Side-chain replacements in a nanobody designed against a J domain-containing protein

The target was a J domain-containing protein from Myxococcia, possibly a single domain of it.

Target sequence: MTAESNEFVKRVAGWLQVLDHIDYYQLLQVDPRASLGQIREAYHRQSKLFHPDRYFHLADDKLKKAIYRISKRVTEAYVTLRDPRKRQFYDKQLVESERRLLRYTEQSEQQDKEEKKQQKAKTEKGRQLYQQGMQEMKRKNFVAAERTFKMAMAYEPDNELFKQLAEEAGRNIKTDYRIK

Starting nanobody, numbered sequentially along the chain: QVQLVESGGGLVQAGGSLRLSCAASGRTSRLLLMGWFRQAQGKEREFVATIILPEGSTYYTNSVKGRFTISRDDATNTVYLQMNSLKPEDTAIYYCAASVMLPLLYYDEESKYDYWGQGTQVTVSS

The two are predicted to dock like this:
């Protein structure tokens, strides 16, 4: 094994040792505020270093598996961070989990949406009225939506979300009635 | 924003020992490396030692291997440099440095460290 190969093996071992302890920005070696262009350049740089096809000739299977695992995580990082919706969720997940959740999955995003949806109201009746009002908003039935959210406020007087939704629906009624 | 505060410097006779401490505060959860650099009067700042915080691997400049030991307190974001068998040429201002990046090949490049302390003087007399 040459001196160059020894140094590369140490580099791979270092990355493998921290792989499960770092976020995607640390893996790509960019600032969390990096632009999409900076992220793309970083992805290409890291992808070149750890591309499995460049190492298929190596005899050490453990080394090949480590490189492949790192390369997959680099790709996962880029696919997540290049999508603004996924990146926004990922950044929030880092803060809310106190960095215990360092990876994005579609399952984790869907579960978070369901948990926050269930926390929109404190009572079962409030949840039913929330869902009904949101459907009415989607169908642009703003008169019905305002009535529904005001009813939800009666069941949960301290729920600021219901107050905000009723006001939003009411503003849309006035806009729709404007004739000119 | 991370703040680093060094302590433990002072005057010691050759052959003696000192322990330096570096306490990190602020948004420390992303830190990957903490380490030490030193600057003797009239010289450029040079790498001394570093530790990778999540898993504990350590790296040293050749002139301090076997004499200096870097370690961490897992609970407190505090890193220590135990300096034994001190020599007059170890006289310098010692700076704590930290990074949120992993500088794989360049542990000894100060440009790869994001945060710096104010330094603590270590003086080793004959």
């Amino acid at each position: 094994m040459t001196a160059e190969s020894n140094e590369f093996v140490k580099r791979v071992a270092g990355w493998l040792q921290v792989l499960d302890h770092i976020d995607y920005y640390q893996l790509l070696q960019v600032d969390p505020r990096a632009s999409l262009g900076q992220i793309r350049e970083a992805y290409h740089r890291q992808s070149k270093l750890f591309h499995p096809d460049r190492y298929f000739h190596l005899a050490d299977d453990k080394l090949k598996k480590a490189i492949y695992r790192i390369s997959k995580r680099v790709t996962e990082a880029y696919v997540t961070l290049r999508d603004p919706r996924k990146r926004q969720f990922y950044d929030k997940q880092l803060v809310e989990s106190e960095r215990r959740l360092l990876r994005y999955t579609e399952q984790s995003e869907q579960q978070d949406k369901e948990e926050k949806k269930q926390q929109k109201a404190k009572t079962e009746k409030g949840r039913q009225l929330y869902q009904q009002g949101m459907q009415e908003m989607k169908r642009k039935n703003f008169v019905a939506a305002e009535r529904t959210f005001k009813m939800a406020m009666a069941y949960e007087p301290d729920n600021e979300l219901f107050k905000q939704l009723a006001e939003e629906a009411g503003r849309n009624i006035k806009t729709d009635y404007r004739i000119k | 924003q991370v703040q680093l505060v060094e302590s433990g410097g002072g005057l010691v006779q050759a052959g003696g020992s000192l322990r330096l401490s570096c306490a990190a505060s602020g948004r420390t959860s992303r830190l990957l490396l903490m380490g030490w650099f030193r600057q003797a009067q009239g010289k450029e700042r040079e790498f001394v030692a570093t530790i990778i915080l999540p898993e504990g691997s350590t790296y040293y400049t050749n002139s301090v291997k076997g004499r200096f030991t870097i370690s961490r307190d897992d609970a407190t974001n505090t890193v220590y440099l135990q300096m034994n068998s001190l020599k007059p040429e170890d006289t310098a201002i010692y700076y704590c440095a930290a990074s949120v990046m992993l500088p794989l090949l360049y542990y000894d490049e100060e440009s790869k460290y994001d945060y710096w302390g104010q330094g603590t003087q270590v003086t080793v007399s004959s």

All structures and binding changes reported here were predicted by computation, and none was observed experimentally.

The first mutant combined L102Y and Y107E in CDR3. It seemed from the prediction that the pair, placed in the starting design, was favorable to binding. Binder L102 had packed against target W15 and V18 and formed a backbone hydrogen bond with Q29, whereas Y102, in a shifted pose, only grazed Q29. Binder L104 also lost its contact with target W15, and position 107 had no stable contact as either tyrosine or glutamate. These losses did not explain the gain, and neither replacement could be credited alone. The mutant became the incumbent, meaning the best design so far.

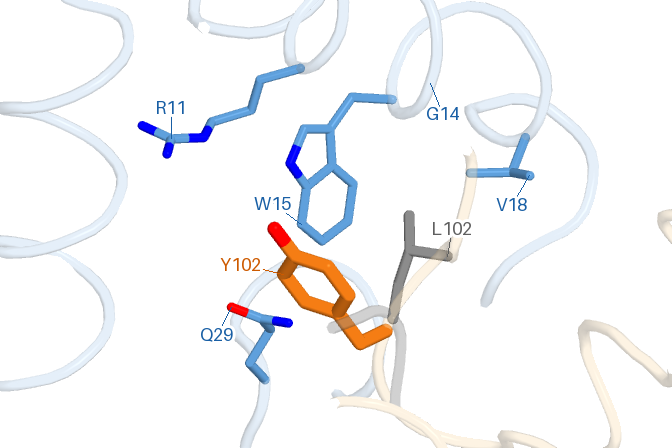
L102Y is shown with target R11, G14, W15, V18 and Q29, with the old side chain in gray, the new one in orange and the target residues in blue. Dashes in these pictures mark polar contacts in a single prediction; the description keeps to bonds found in a majority of the models.

The replacement R30H, in CDR1, was predicted to impair binding severely. Binder R30 had formed a salt bridge with target D23 and a backbone hydrogen bond with Q26, and had packed against Q26, P32 and R99, despite sharing a positive charge with the last. With histidine, the binder could not be placed reliably on the target. Histidine is shorter and mostly uncharged at neutral pH, so it presumably could supply neither the reach nor the charge needed at D23. The incumbent was retained.

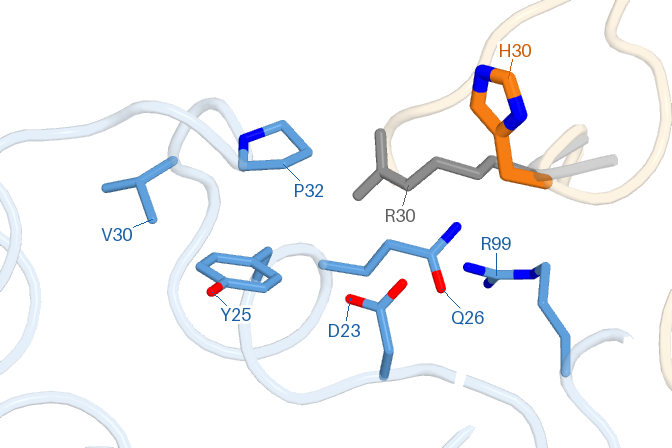
R30H is shown with target D23, Y25, Q26, V30, P32 and R99.

R30T was next paired with L105M in CDR3. Predicted affinity for the target worsened sharply. Binder R30 had been bridging to target D23, and L105 had rested on target G14, but the mutant gave no dependable pose in which to examine new contacts. Threonine is short and neutral, and the removal of arginine was the likely cause given the result for R30H, although methionine may have contributed. Both replacements were discarded.

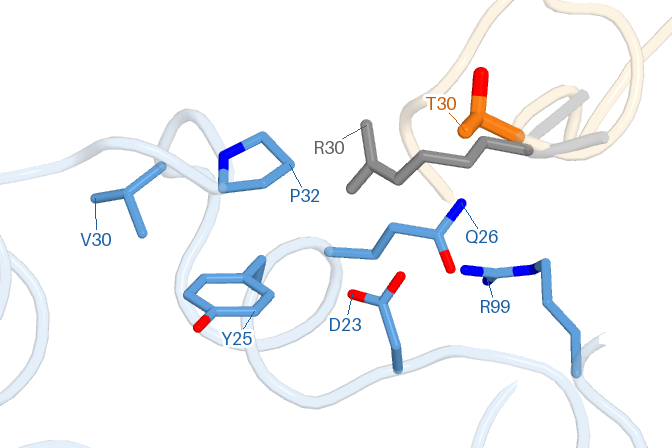
R30T is shown with target D23, Y25, Q26, V30, P32 and R99, with the mutant superposed on the earlier design's pose.

After P54Q and S57R in CDR2, the binder was predicted to hold the target more loosely than the incumbent did. Binder P54 had packed against target H21, while S57 had made only marginal contact with Q17. The position of the mutant on the target was uncertain. Glutamine removes the backbone constraint of proline, and arginine puts a bulky, charged group in place of a small one. Either could have disturbed the loop, and neither was kept.

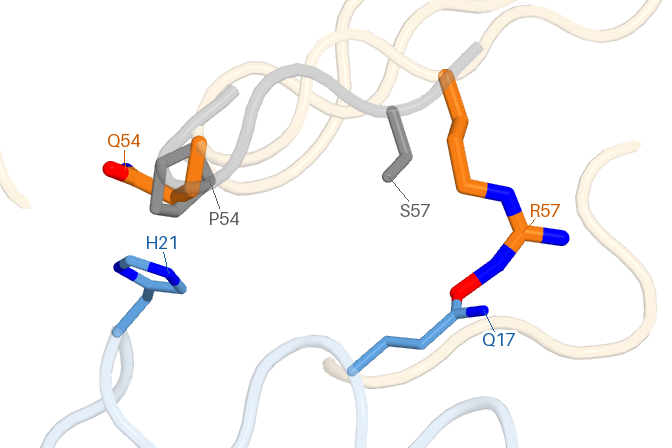
P54Q and S57R are shown with target Q17 and H21.

L104A and Y106H, placed together in CDR3 of the incumbent, appeared favorable to predicted binding. Binder L104 had lacked a stable contact, but A104 packed against target R11 and W15. Binder Y106 had brushed target K10 and R11, and H106 brushed only R11. Elsewhere, binder Y102 gained packing on target G14, and binder Y59 lost a hydrogen bond to Q17. The smaller side chains may have let the loop settle closer to the target helix, though their effects were not separated. This mutant became the incumbent.

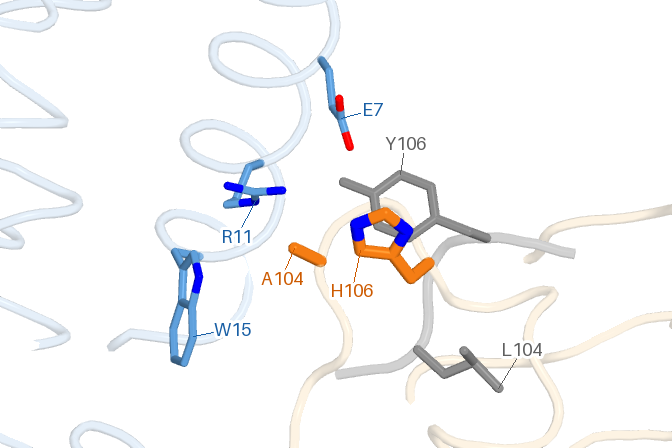
L104A and Y106H are shown with target E7, R11 and W15, with the previous binder superposed on the new pose.

M101F with A104G, both in CDR3, probably made no difference to computed binding. Binder F101 kept the packing that methionine had made on target Q29 and V30 and extended it to Q26, which binder L32 ceased to contact. Glycine, which lacks the methyl group of alanine, gave up the packing of position 104 on target R11 and W15. A gain from the ring may have offset that loss, or both effects may have been small. The incumbent was unchanged.

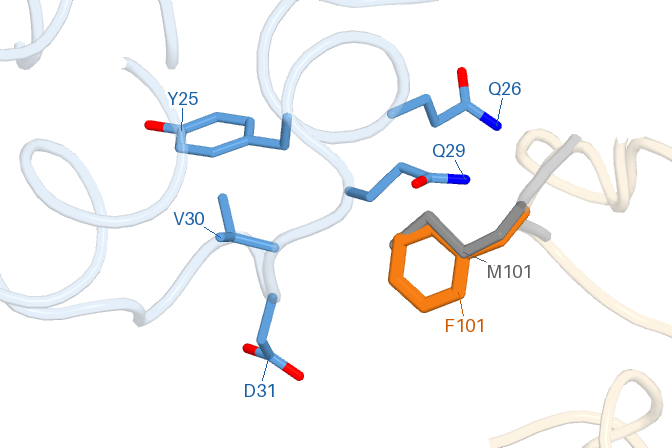
M101F is shown with target Y25, Q26, Q29, V30 and D31.

E55K was introduced alone in CDR2, and predicted affinity improved. Binder E55 had scarcely reached target Q17, whereas K55 packed against both Q17 and H21. The long aliphatic stem of lysine plausibly lay along these residues better than glutamate could. Charge reversal may also have helped near the acidic D20 and D23 of the target, but no salt bridge appeared. K55 was carried forward in the new incumbent.

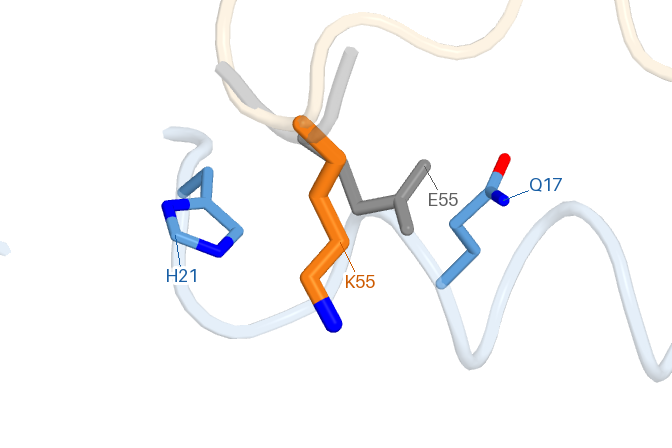
E55K is shown with target Q17 and H21.

After R30Q and L105F, the binder was expected to hold the target far more loosely than the incumbent did. Binder R30 had still been paired with target D23, and L105 had by then been packing against target E7, K10 and R11. No reliable pose emerged for the mutant. Glutamine can form hydrogen bonds but not a salt bridge, and a rigid phenyl ring may have fitted poorly where leucine had lain. The loss agreed with the earlier replacements of R30, and the mutant was dropped.

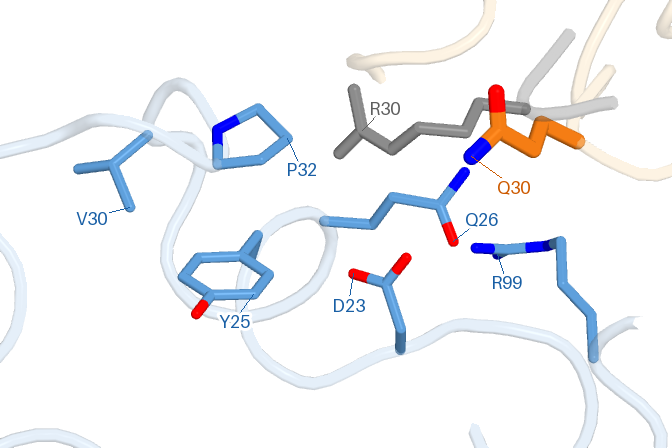
R30Q is shown with target D23, Y25, Q26, V30, P32 and R99.

Y102R and L105V, placed in CDR3 of the incumbent, seemed strongly unfavorable to modelled binding. In the incumbent, binder Y102 packed against target G14, W15 and V18, hydrogen-bonded to the backbone of G14 and made a backbone hydrogen bond with Q29. R102 retained only a glancing contact with Q29, and V105 lost the packing of leucine on target E7, K10 and R11. Binder Y59 and M101 gained hydrogen bonds to target Q17 and Q29, respectively, and binder P103 packed on W15, but these did not compensate. A charged side chain was probably ill suited to the largely nonpolar patch, and valine may have been too short. Neither was adopted.

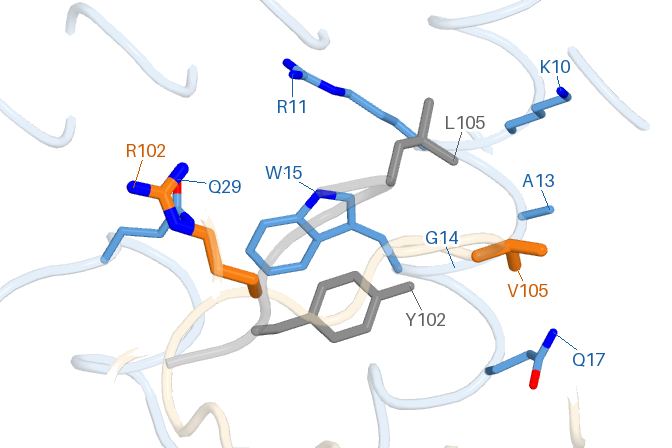
Y102R and L105V are shown with target K10, R11, A13, G14, W15, Q17 and Q29.

P54Q, this time without a partner, was predicted to impair binding. Binder Q54 packed against target H21 just as proline had, so the contacts did not account for the loss. Proline may have mattered by holding CDR2 in shape, an interpretation that also fitted the earlier mutant with P54Q and S57R. The incumbent kept P54.

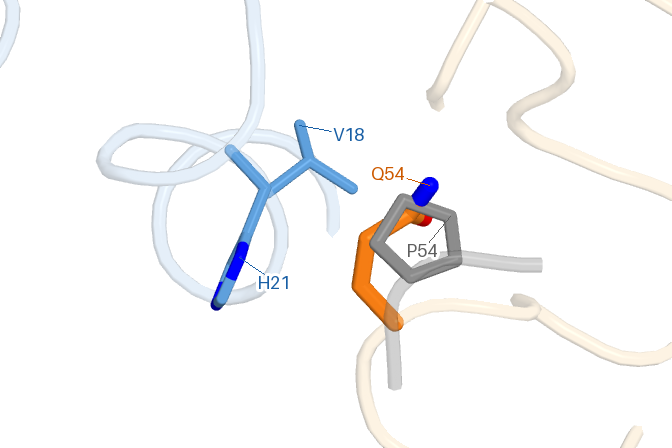
P54Q is shown with target V18 and H21.

With L33M in CDR1, predicted affinity improved. Neither leucine nor methionine at this position made a stable contact with the target, and the only change at the interface was the loss of the hydrogen bond from binder Y102 to the backbone of target G14. The contacts therefore offered no explanation, although an indirect effect on packing within the nanobody was possible. The mutant became the incumbent.

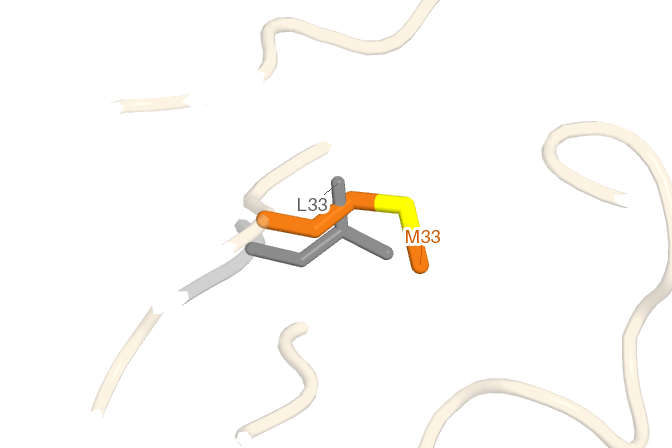
L33M is shown, with no target residue near enough to be drawn.

After E109P in CDR3, the binder was modelled to hold the target about as tightly as the incumbent did. Binder E109 had no persistent contact, and P109 only skimmed target R11. Binder L32 moved from target Q26 to V18, while binder M101 gained Q26 and Y102 gained R11. Meanwhile, binder A104 lost target W15 and L105 lost E7. Packing appeared to have been redistributed without net benefit, and the proline was not retained.

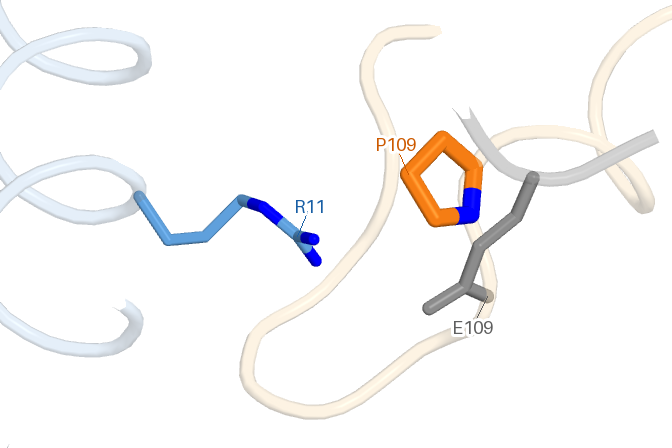
E109P is shown with target R11, with the previous binder superposed on the new pose.

R30Q with L105A seemed, by prediction, unfavorable to binding in the incumbent. The binder adopted a different pose, in which its Q30 packed against target V30 and hydrogen-bonded to that residue's backbone, in place of the arginine's contacts with D23, Q26, P32 and R99. Binder A105 lay only lightly against target K10, G14 and Q17, where leucine had packed on E7, K10 and R11. The loss was smaller than for R30Q with L105F, perhaps because alanine left room for another pose, although the incumbent had also changed in the interval. The mutant was set aside.

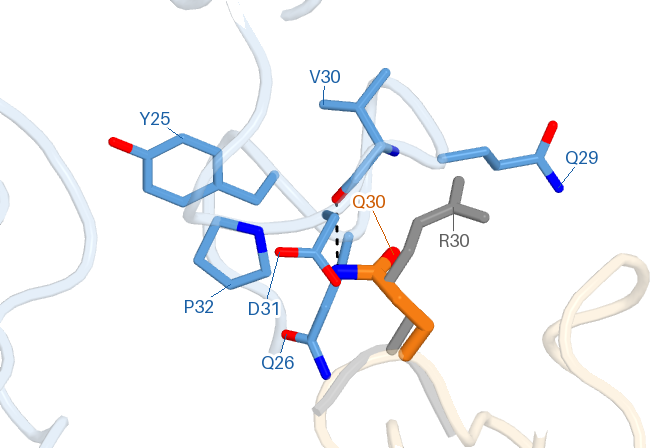
R30Q is shown with target Y25, Q26, Q29, V30, D31 and P32, with the previous binder superposed on the new pose.

M101F combined with E110N, both in CDR3, probably improved binding according to the model. Binder F101 again added target Q26 to the packing on Q29 and V30, while position 110 had no stable contact before or after. Binder L32 exchanged target Q26 for V18, and binder Y102 and P103 gained packing on R11, while A104 lost W15 and L105 lost E7. The broad ring may have covered its site better than methionine, with a benefit previously masked by A104G. However, M101F was never tested alone, and similar shifts had accompanied E109P without a gain, so E110N could not be excluded as a cause. Both replacements entered the incumbent.

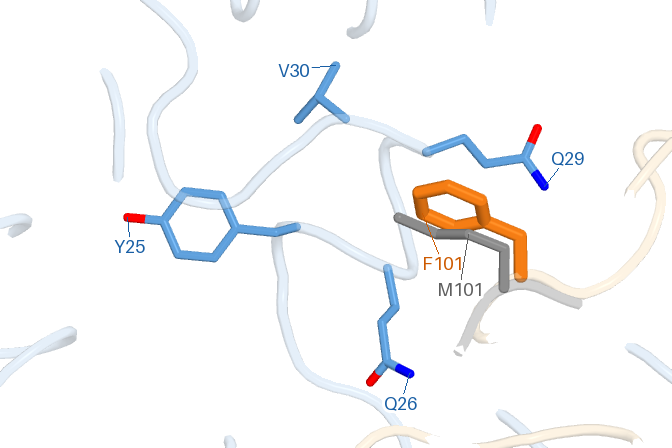
M101F is shown with target Y25, Q26, Q29 and V30.

With S111D in CDR3, predicted affinity was maintained. Neither serine nor aspartate engaged the target steadily, so the added negative charge presumably had little to interact with. The incumbent kept S111.

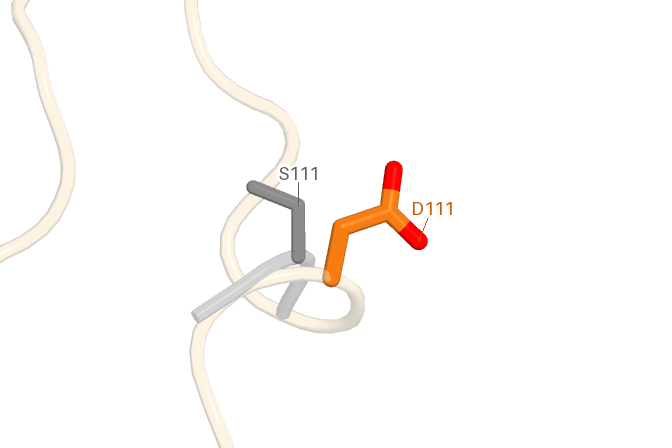
S111D is shown, with no target residue near enough to be drawn.

The best design overall carried L33M, E55K, M101F, L102Y, L104A, Y106H, Y107E and E110N. It was predicted to bind far better than the starting nanobody, and its interface was modelled with confidence.

Final sequence: QVQLVESGGGLVQAGGSLRLSCAASGRTSRLLMMGWFRQAQGKEREFVATIILPKGSTYYTNSVKGRFTISRDDATNTVYLQMNSLKPEDTAIYYCAASVFYPALHEDENSKYDYWGQGTQVTVSS

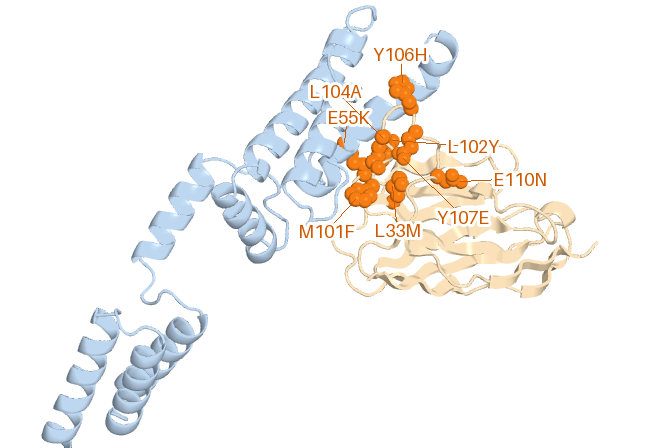
The whole final complex is shown with the target in pale blue, the binder in pale orange and the side chains that differ from the start as orange spheres.

Taken together, the predictions favored a long, positively charged side chain at binder position 30, where arginine paired with target D23 and packed against Q26, P32 and R99. They also favored nonpolar and aromatic side chains across the adjoining surface. In the final model, binder L32 lay on target V18 and I22, F101 on Q26, Q29 and V30, and Y102 on R11, G14, W15 and V18. Binder L105 packed against target F8, R11, L49 and F50, with H106 also on F8. Backbone hydrogen bonds joined binder V100 to target Q26, Y102 to Q29, P103 to W15, and A104 and E107 to R11, and a small side chain appeared to suit position 104. In CDR2, the predictions favored proline at position 54 against target H21, with S57 hydrogen-bonded to Q17. Lysine was preferred to glutamate at position 55, although its contacts did not persist in the final model.

The predictions disfavored shorter, neutral side chains at binder position 30 and glutamine at position 54. They also argued against arginine at position 102 and against replacing L105, with less certainty because these changes were only made in pairs. Single replacements at peripheral positions 109 and 111 brought no predicted benefit, whereas the preference for methionine at position 33 suggested that a residue outside the contact surface could still matter.